User: The target is a DUF3175 domain-containing protein from Comamonadaceae.

Target sequence: MTDTELTFTTALARVKFPPRCSCLKFVDSMVWFSQTRRGKQLTPAQSKYLASCVIRFQRQINANLVERARKELERLKAAEQGGGGAA

Starting nanobody, numbered sequentially: QVQLVEYGGGSVQAGGYLRLSCVASGSISSLSPSGWYRQAPGKERELVASIFDETNIYYADSVKGRFTISRDNAKNTVYLQMNSLKPEDTAVYYCAAMPRVRRGDFYWGQGTQVTVSS

The predicted pose of the binder on its target:
């Protein structure tokens, strides 16, 4: 995980999710795997979903961090759509 | 409040087997995920095996096919069956769990030593 992804995960760990929210299971997995320094590298899809969970639950998360998540999501989408070989 | 206590560590020869137990005070069904970590001296702690709410099970590549995690909800116990043990499996093994009440809290056992001699 990147430092940004760890920051997102830490914030989401404090969020109260609805019982059937798909983000709940995903965040539990991210917190569980973050407990080692082996550092699970997230796929682009996982990185995007992590950022989108931060945005979705913005009412429970620091606004500055939510804005960082919006920028990260746009960066990841741009890289996927044809940021060239820089991806 | 969850307390985790490991049992079943010890010394065995390479090719041998051990079964670790982790007994939880409280309801283990409220702990998702739960599992086993290990740490050898001078090395980073690594995840060995996990069991999630929906019977999703994870194994580290180094233990696949040799180790089996299971859970007995009636006994509030998580097991790690370790077969075909190798000297590189030598470590302190820790039980771990996350309580469903507060996400982000990790409960750790005290650890149990596993030593595999060649």
């Amino acid at each position: 995980m990147t430092d940004t992804e760890l920051t997102f995960t830490t914030a989401l760990a404090r969020v109260k999710f609805p019982p059937r929210c798909s983000c709940l299971k995903f965040v539990d997995s991210m917190v569980w795997f973050s407990q080692t320094r082996r550092g699970k590298q997230l796929t682009p899809a996982q990185s995007k979903y992590l950022a989108s969970c931060v945005i979705r639950f913005q009412r429970q998360i620091n606004a500055n961090l939510v804005e960082r998540a919006r920028k990260e999501l746009e960066r990841l989408k741009a890289a996927e759509q044809g940021g060239g070989g820089a991806a | 409040q969850v307390q985790l206590v490991e049992y079943g560590g010890g010394s065995v020869q390479a090719g041998g087997y051990l079964r670790l137990s982790c007994v939880a005070s409280g309801s283990i069904s409220s702990l998702s995920p739960s599992g086993w970590y290990r740490q050898a001296p001078g090395k980073e702690r690594e995840l060995v095996a996990s069991i999630f709410d929906e019977t999703n099970i994870y194994y580290a590549d180094s233990v696949k096919g040799r180790f089996t995690i299971s859970r007995d909800n009636a006994k509030n116990t998580v097991y790690l069956q370790m077969n075909s043990l190798k000297p590189e499996d030598t470590a302190v093994y820790y039980c771990a769990a996350m309580p469903r009440v507060r996400r982000g809290d990790f409960y750790w056992g005290q650890g149990t030593q596993v030593t595999v001699s060649s």

Expert: All structures and binding effects here are computed estimates that only experiments could confirm.

User: What do S29->F, Y58->E and F106->V do to the nanobody?

Expert: This mutant is predicted to bind better and becomes the baseline. The starting design has no reliable pose, but now the binder's E58 in CDR2 forms a salt bridge with target R37. V106 in CDR3 rests against target W32 and Q35, with a backbone hydrogen bond to Q35. F29 in CDR1 makes no lasting contact. Charge pairing and a compact hydrophobic side chain may both help.

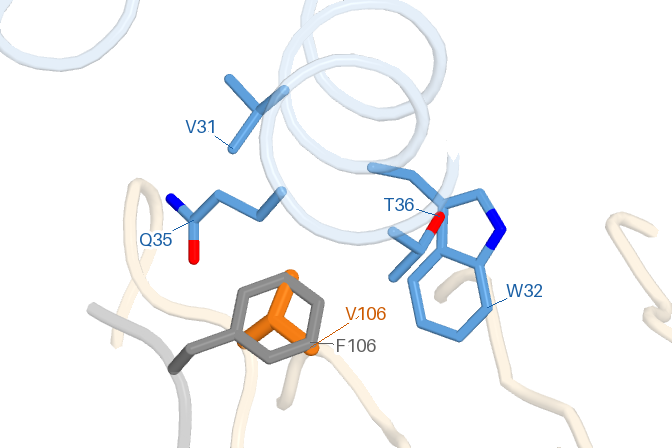
F106->V beside target V31, W32, Q35 and T36, with the old side chain gray, the new one orange and target residues blue. Only one of the repeated predictions is pictured each time, with dashes for its possible hydrogen bonds; the discussion ignores those that don't recur across predictions.

User: How about R103->H with D105->T in CDR3?

Expert: The prediction hardly moves, so the baseline stays. R103 lies against target F17 and L24 and pairs with D28, whereas histidine only grazes A13. Either residue at 105 just brushes target Q35. Binder M98 gains contact with target W32, while binder R102 approaches the like-charged target K16. These contacts don't explain why losing the salt bridge costs so little.

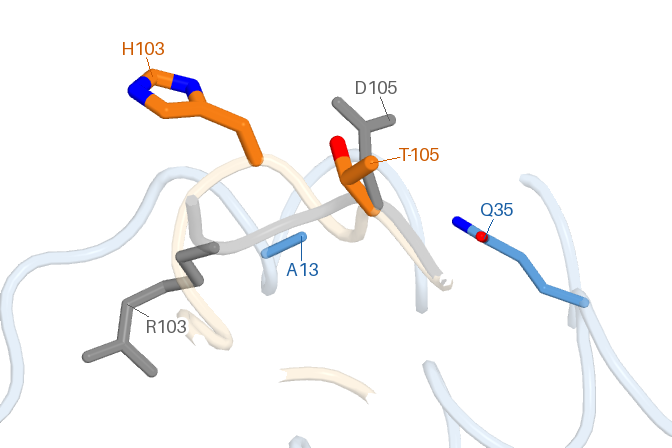
R103->H and D105->T near target A13 and Q35, with the old binder laid onto the new pose.

User: And G35->Y with M98->F?

Expert: The calculation strongly disfavors the pair, finding no reliable pose, and neither is kept. In the baseline, G35 in CDR1 skims target W32, and M98 in CDR3 lies on target D28 and V31. Either new ring could crowd this helix face.

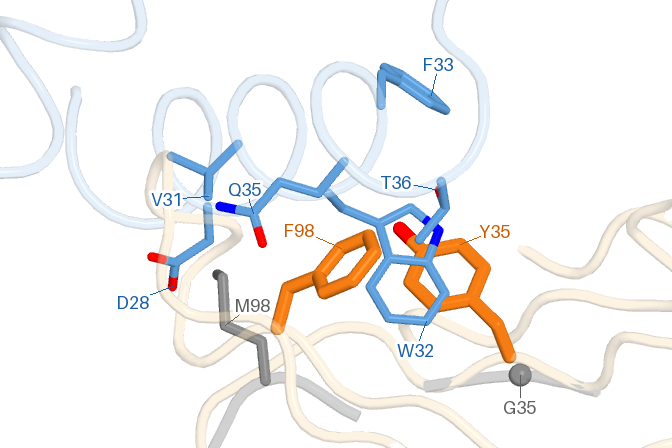
M98->F and G35->Y laid onto the earlier pose, with target D28, V31, W32, F33, Q35 and T36.

User: What happens with S34->F and V106->D?

Expert: The modelled interaction gets much weaker, with no dependable pose, so both are dropped. S34 in CDR1 has only slight contact with target W32, and phenylalanine may not fit there. Aspartate puts a charge where V106 covers target W32 and Q35, which could be costly to bury.

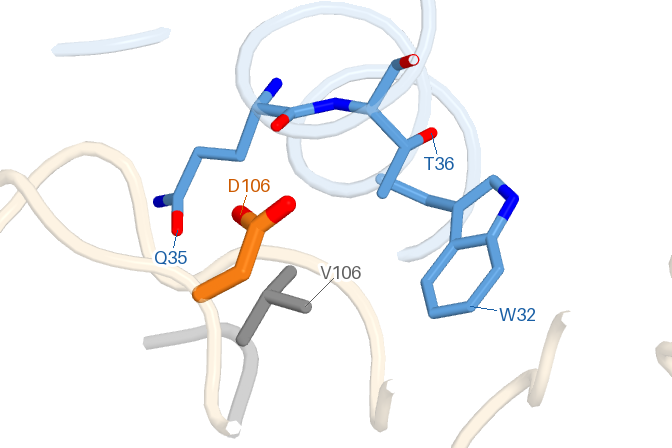
V106->D laid onto the earlier pose, beside target W32, Q35 and T36.

User: What about P33->I in CDR1 and F52->Y in CDR2?

Expert: This mutant comes out ahead in the prediction, and both mutations carry forward. I33 keeps proline's contacts with target D28 and W32 and adds S29. F52 sits on target S29, W32 and F33, whereas Y52 lies against K25 and D28 and hydrogen-bonds to D28. Binder S32 also bonds to that aspartate, and binder R103 leaves target L24 and bonds to the backbone of A13. Better hydrogen bonding around the carboxylate may contribute, though neither mutation is tested alone.

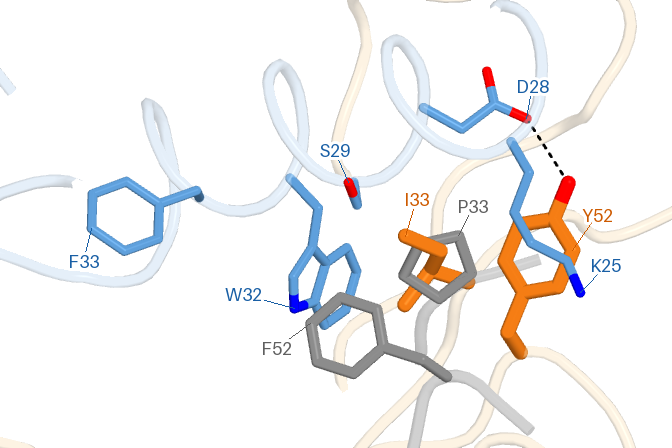
F52->Y and P33->I with target K25, D28, S29, W32 and F33.

User: What does M98->L do alone?

Expert: It is predicted to bind more tightly, giving a new baseline. Leucine retains methionine's contacts with target D28 and V31 but loses W32. Binder N56 gains a hydrogen bond to target K25, and R103 returns to target L24. Meanwhile, binder Y52 lets go of target D28, and D53 loses a salt bridge to target K25. With such mixed changes the cause is unclear, though the less flexible leucine may fit more snugly.

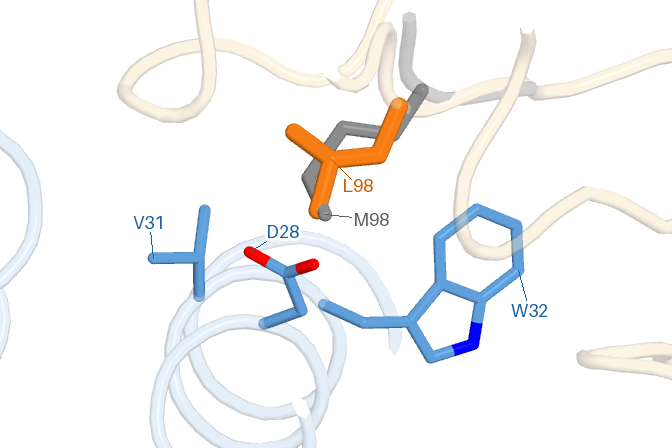
M98->L against target D28, V31 and W32.

User: How do E54->W and D105->Y fare?

Expert: Predicted binding is about the same, and neither is adopted. Position 54 in CDR2 has no persistent target contact with either residue, and tyrosine at 105 brushes target V31 and Q35 just as aspartate does. The added rings appear to bury little.

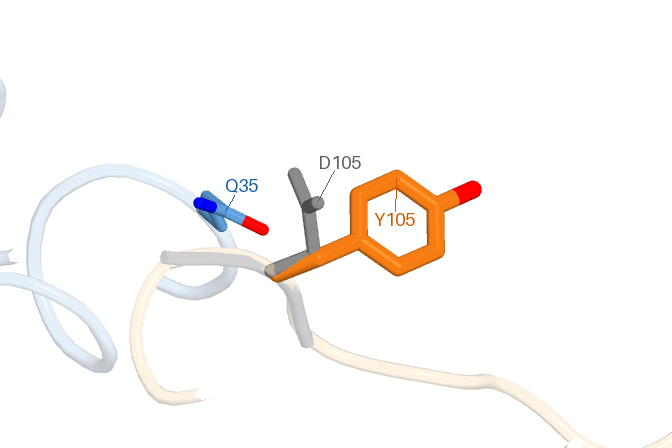
D105->Y near target Q35.

User: And G35->S, Y52->R and L98->F together?

Expert: The mutant falls far behind in the prediction, with no trustworthy pose, so the baseline holds. Arginine brings a positive charge to where Y52 lies on target K25. Phenylalanine adds bulk where L98 meets target D28 and V31, and serine takes up room near target W32. Any could be responsible, although F98 has appeared before in a mutant that lost its pose.

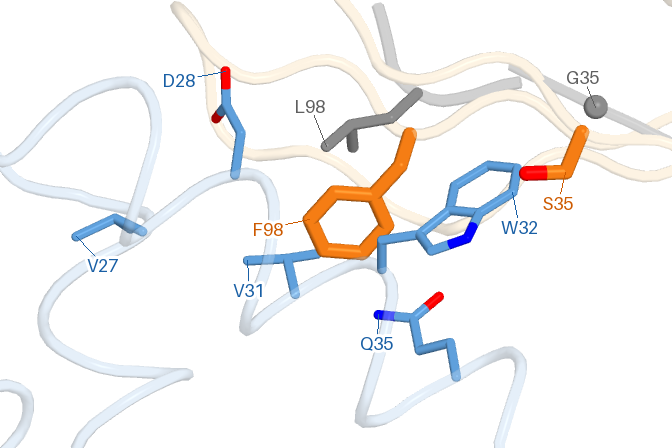
L98->F and G35->S laid onto the earlier pose, with target V27, D28, V31, W32 and Q35.

User: What about I28->T, G104->E and D105->Y?

Expert: The modelled interaction gets stronger, and all three join the baseline. E104 in CDR3 preserves glycine's backbone hydrogen bond to target Q35, while its side chain lies along A13 and R14 and forms a salt bridge with R14. Its neighbor R103 trades contact with target F17 for A13. T28 in CDR1 has no lasting contact, and Y105 only skims target Q35. The new charge pair is the likeliest explanation, though it isn't isolated.

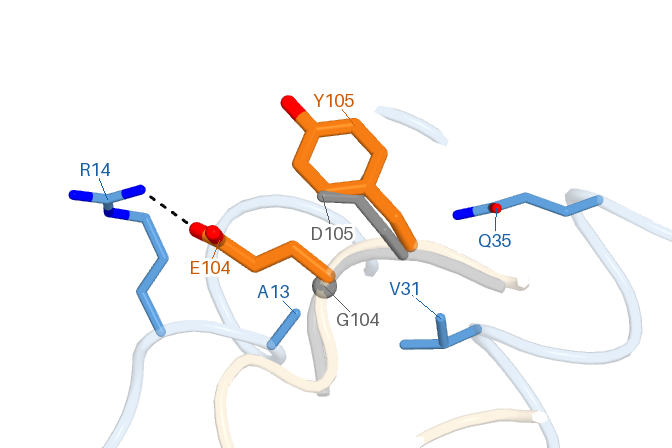
G104->E and D105->Y with target A13, R14, V31 and Q35.

User: What comes of Y52->Q, L98->W and V106->L?

Expert: This combination is predicted to bind far more weakly and is discarded. No convincing pose remains. In the baseline, Y52 contacts target K25, L98 contacts D28 and V31, and V106 contacts W32, Q35 and T36. Tryptophan may be too large at 98, as phenylalanine may be, but the other mutations could share the blame.

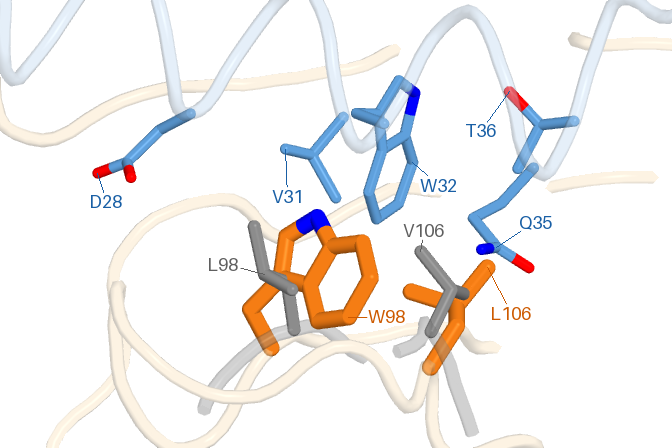
V106->L and L98->W with target D28, V31, W32, Q35 and T36.

User: How about S50->G with V106->I?

Expert: The calculation has no real preference, so the baseline stands. Isoleucine, branched like valine, holds on to target W32 and Q35 and the backbone hydrogen bond, but misses T36. Glycine at 50 in CDR2 gives up a faint contact with target W32. Binder Y52 and L98 gain contact with that tryptophan, perhaps offsetting the hydrogen bonds lost from binder Y37 to target T36 and binder N56 to target K25.

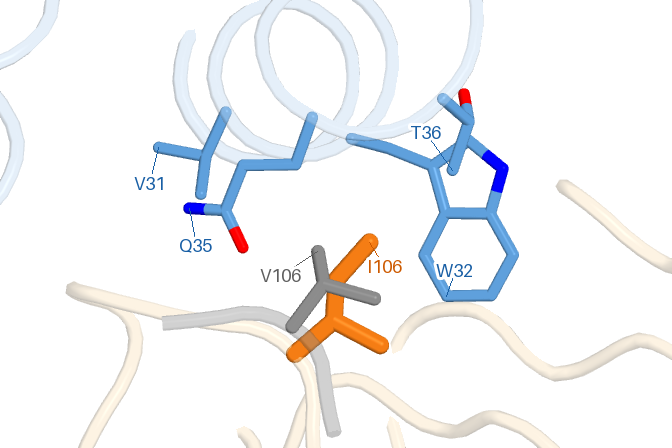
V106->I beside target V31, W32, Q35 and T36.

User: What does R103->I do by itself?

Expert: It is predicted to bind much worse, so arginine stays. R103 lies against target A13 and L24 and forms a salt bridge with D28, while isoleucine merely grazes V31. Arginine's reach and charge seem to suit this site. However, histidine also loses the salt bridge and is tolerated alongside D105->T in an earlier baseline, so that bond may not be the whole explanation.

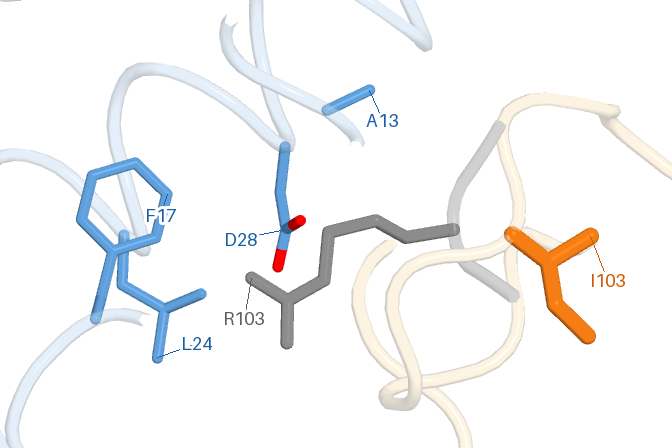
R103->I with target A13, F17, L24 and D28.

User: And G35->S with V106->L?

Expert: The pair is disfavored by the calculation and is not kept. S35 makes fuller contact with target W32 than glycine does. L106 retains target W32, Q35 and the backbone hydrogen bond, but exchanges T36 for V31. Binder framework residue Y37 also leaves target T36 and hydrogen-bonds to W32 instead. Losing hold of T36 may matter, though the preceding V106->I mutant loses some of that hold without a predicted penalty.

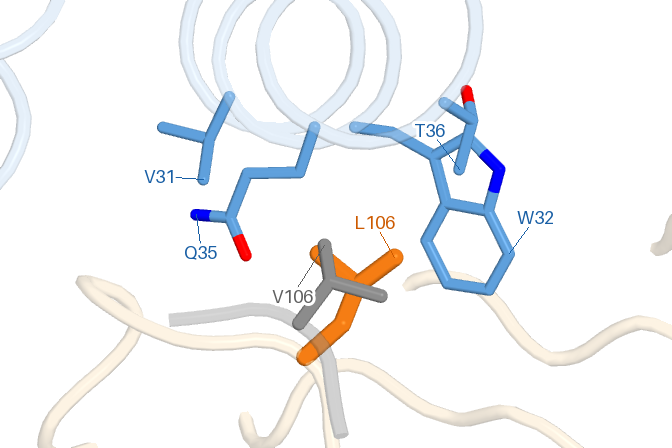
V106->L beside target V31, W32, Q35 and T36.

User: What about Y105->Q?

Expert: The modelled interaction is essentially unchanged, and Y105 remains. Glutamine, like tyrosine, makes only glancing contact with target Q35, suggesting that the ring contributes little.

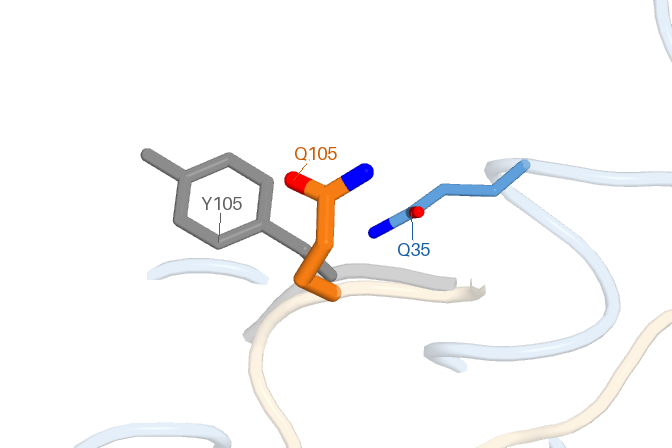
Y105->Q near target Q35.

User: How does S50->V with L98->M compare?

Expert: It comes out level in the prediction, leaving the baseline in place. V50 sits more fully on target W32, and M98 adds that tryptophan to its contacts with D28 and V31. Binder D53 regains its salt bridge to target K25, but Y52 and N56 lose their interactions with that lysine. Valine might offset the return to methionine, though the pair can't establish that.

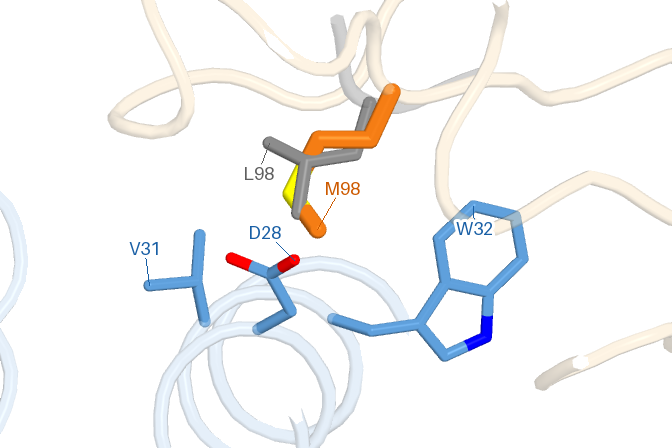
L98->M against target D28, V31 and W32.

User: And Y105->F?

Expert: Predicted binding again stays about the same, so the mutation isn't retained. With or without the hydroxyl, the ring just brushes target Q35. Position 105 seems to tolerate varied chemistry because it lies at the interface's edge.

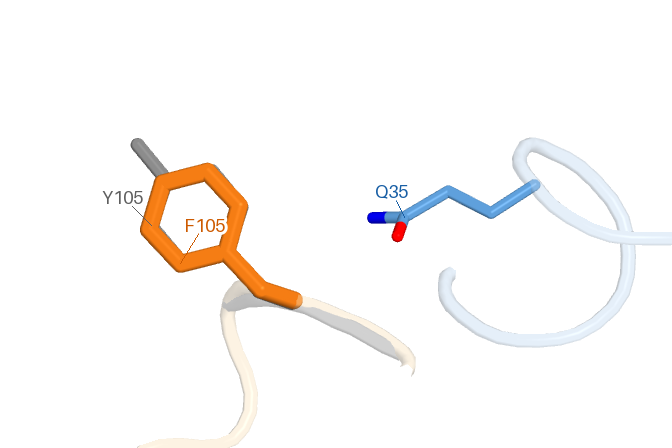
Y105->F near target Q35.

User: What happens with Y52->L, A96->M and A97->M?

Expert: The calculation heavily disfavors this mutant, which has no reliable pose and is set aside. In the baseline's CDR3, A96 sits against target W32 and A97 lightly touches it, so methionines may overfill the space. Leucine also replaces the ring that Y52 rests on target K25, leaving the cause uncertain.

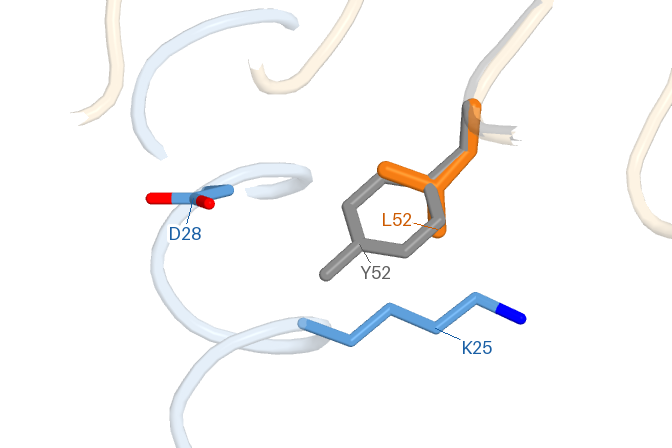
Y52->L laid onto the earlier pose, near target K25 and D28.

User: What about E54->W, T55->G and V101->G?

Expert: This mutant is favored by the calculation and becomes the baseline. W54 lies against target K25, which E54 doesn't steadily contact, while binder Y52 and N56 release that lysine. Binder Y37 gains contact with target R37, and L98 with target W32. Neither 55 in CDR2 nor 101 in CDR3 has a lasting contact before or after. An aromatic ring suits lysine's long side chain, but W54 makes no such contact in its earlier mutant. The neighboring glycine may let the loop bring it into place.

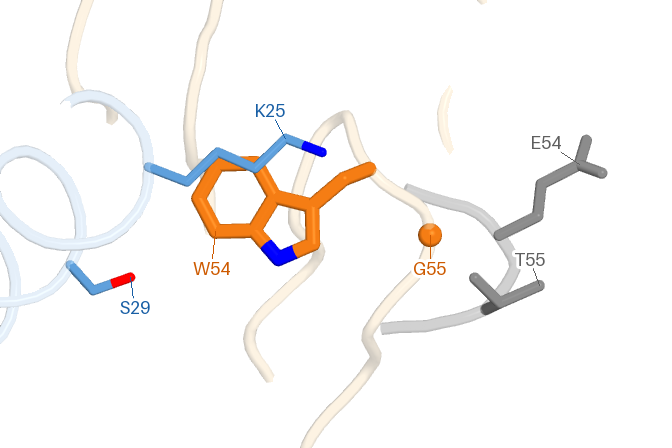
E54->W and T55->G near target K25 and S29, with the old binder laid onto the new pose.

User: And W54->Y with A96->M?

Expert: The modelled interaction weakens sharply, so neither is kept. Y54 loses tryptophan's contact with target K25. M96 still lies on target W32, but binder Y37 loses its hydrogen bond to target T36 and its contact with R37, and V106 also leaves T36. The longer methionine may shift the binder, although the lost lysine contact could matter too.

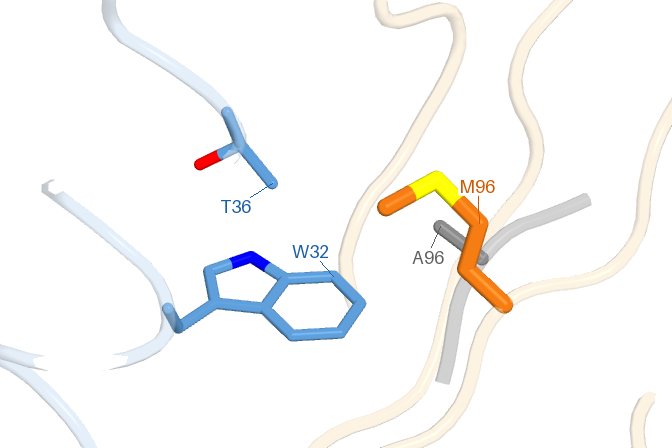
A96->M beside target W32 and T36.

User: Which design is best overall?

Expert: It is the baseline completed by E54->W, T55->G and V101->G, which has a confident modelled interface and is predicted to bind far better than the start.

Its sequence is: QVQLVEYGGGSVQAGGYLRLSCVASGSTFSLSISGWYRQAPGKERELVASIYDWGNIEYADSVKGRFTISRDNAKNTVYLQMNSLKPEDTAVYYCAALPRGRREYVYWGQGTQVTVSS

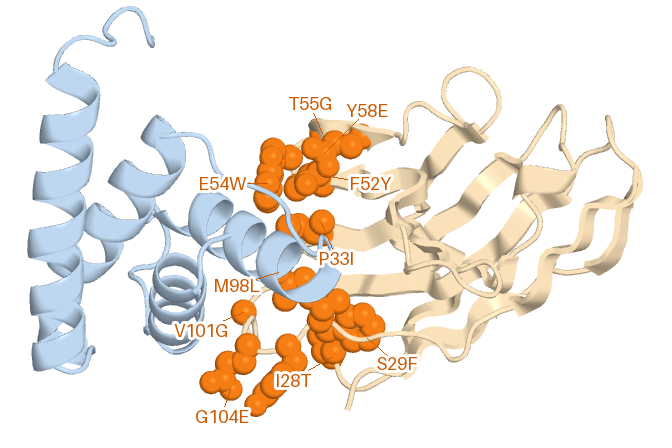
The final complex, with the target pale blue, the binder pale orange and side chains that differ from the start as orange spheres.

User: What does this target want from a binder?

Expert: The predictions favor small or aliphatic side chains on the helix face around target W32. Binder I33, A96, L98 and V106 cover that tryptophan, with L98 also on V31. The backbones of binder 104 and 106 hydrogen-bond to target Q35, and framework Y37 and W108 meet target T36, with Y37 supplying a hydrogen bond.

Around this patch, they favor complementary charges: binder R103 with target D28, E104 with target R14, and E58 with target R37. Binder S32 also hydrogen-bonds to target D28, and W54 rests on target K25. Binder position 105 accepts varied residues.

The clearest thing to avoid is isoleucine at binder 103. Mutants with rings at 34, 35 or 98, methionine at 96, aspartate or leucine at 106, or a nonaromatic residue at 52 are also disfavored by the calculation, though each of those changes appears only in combination with others.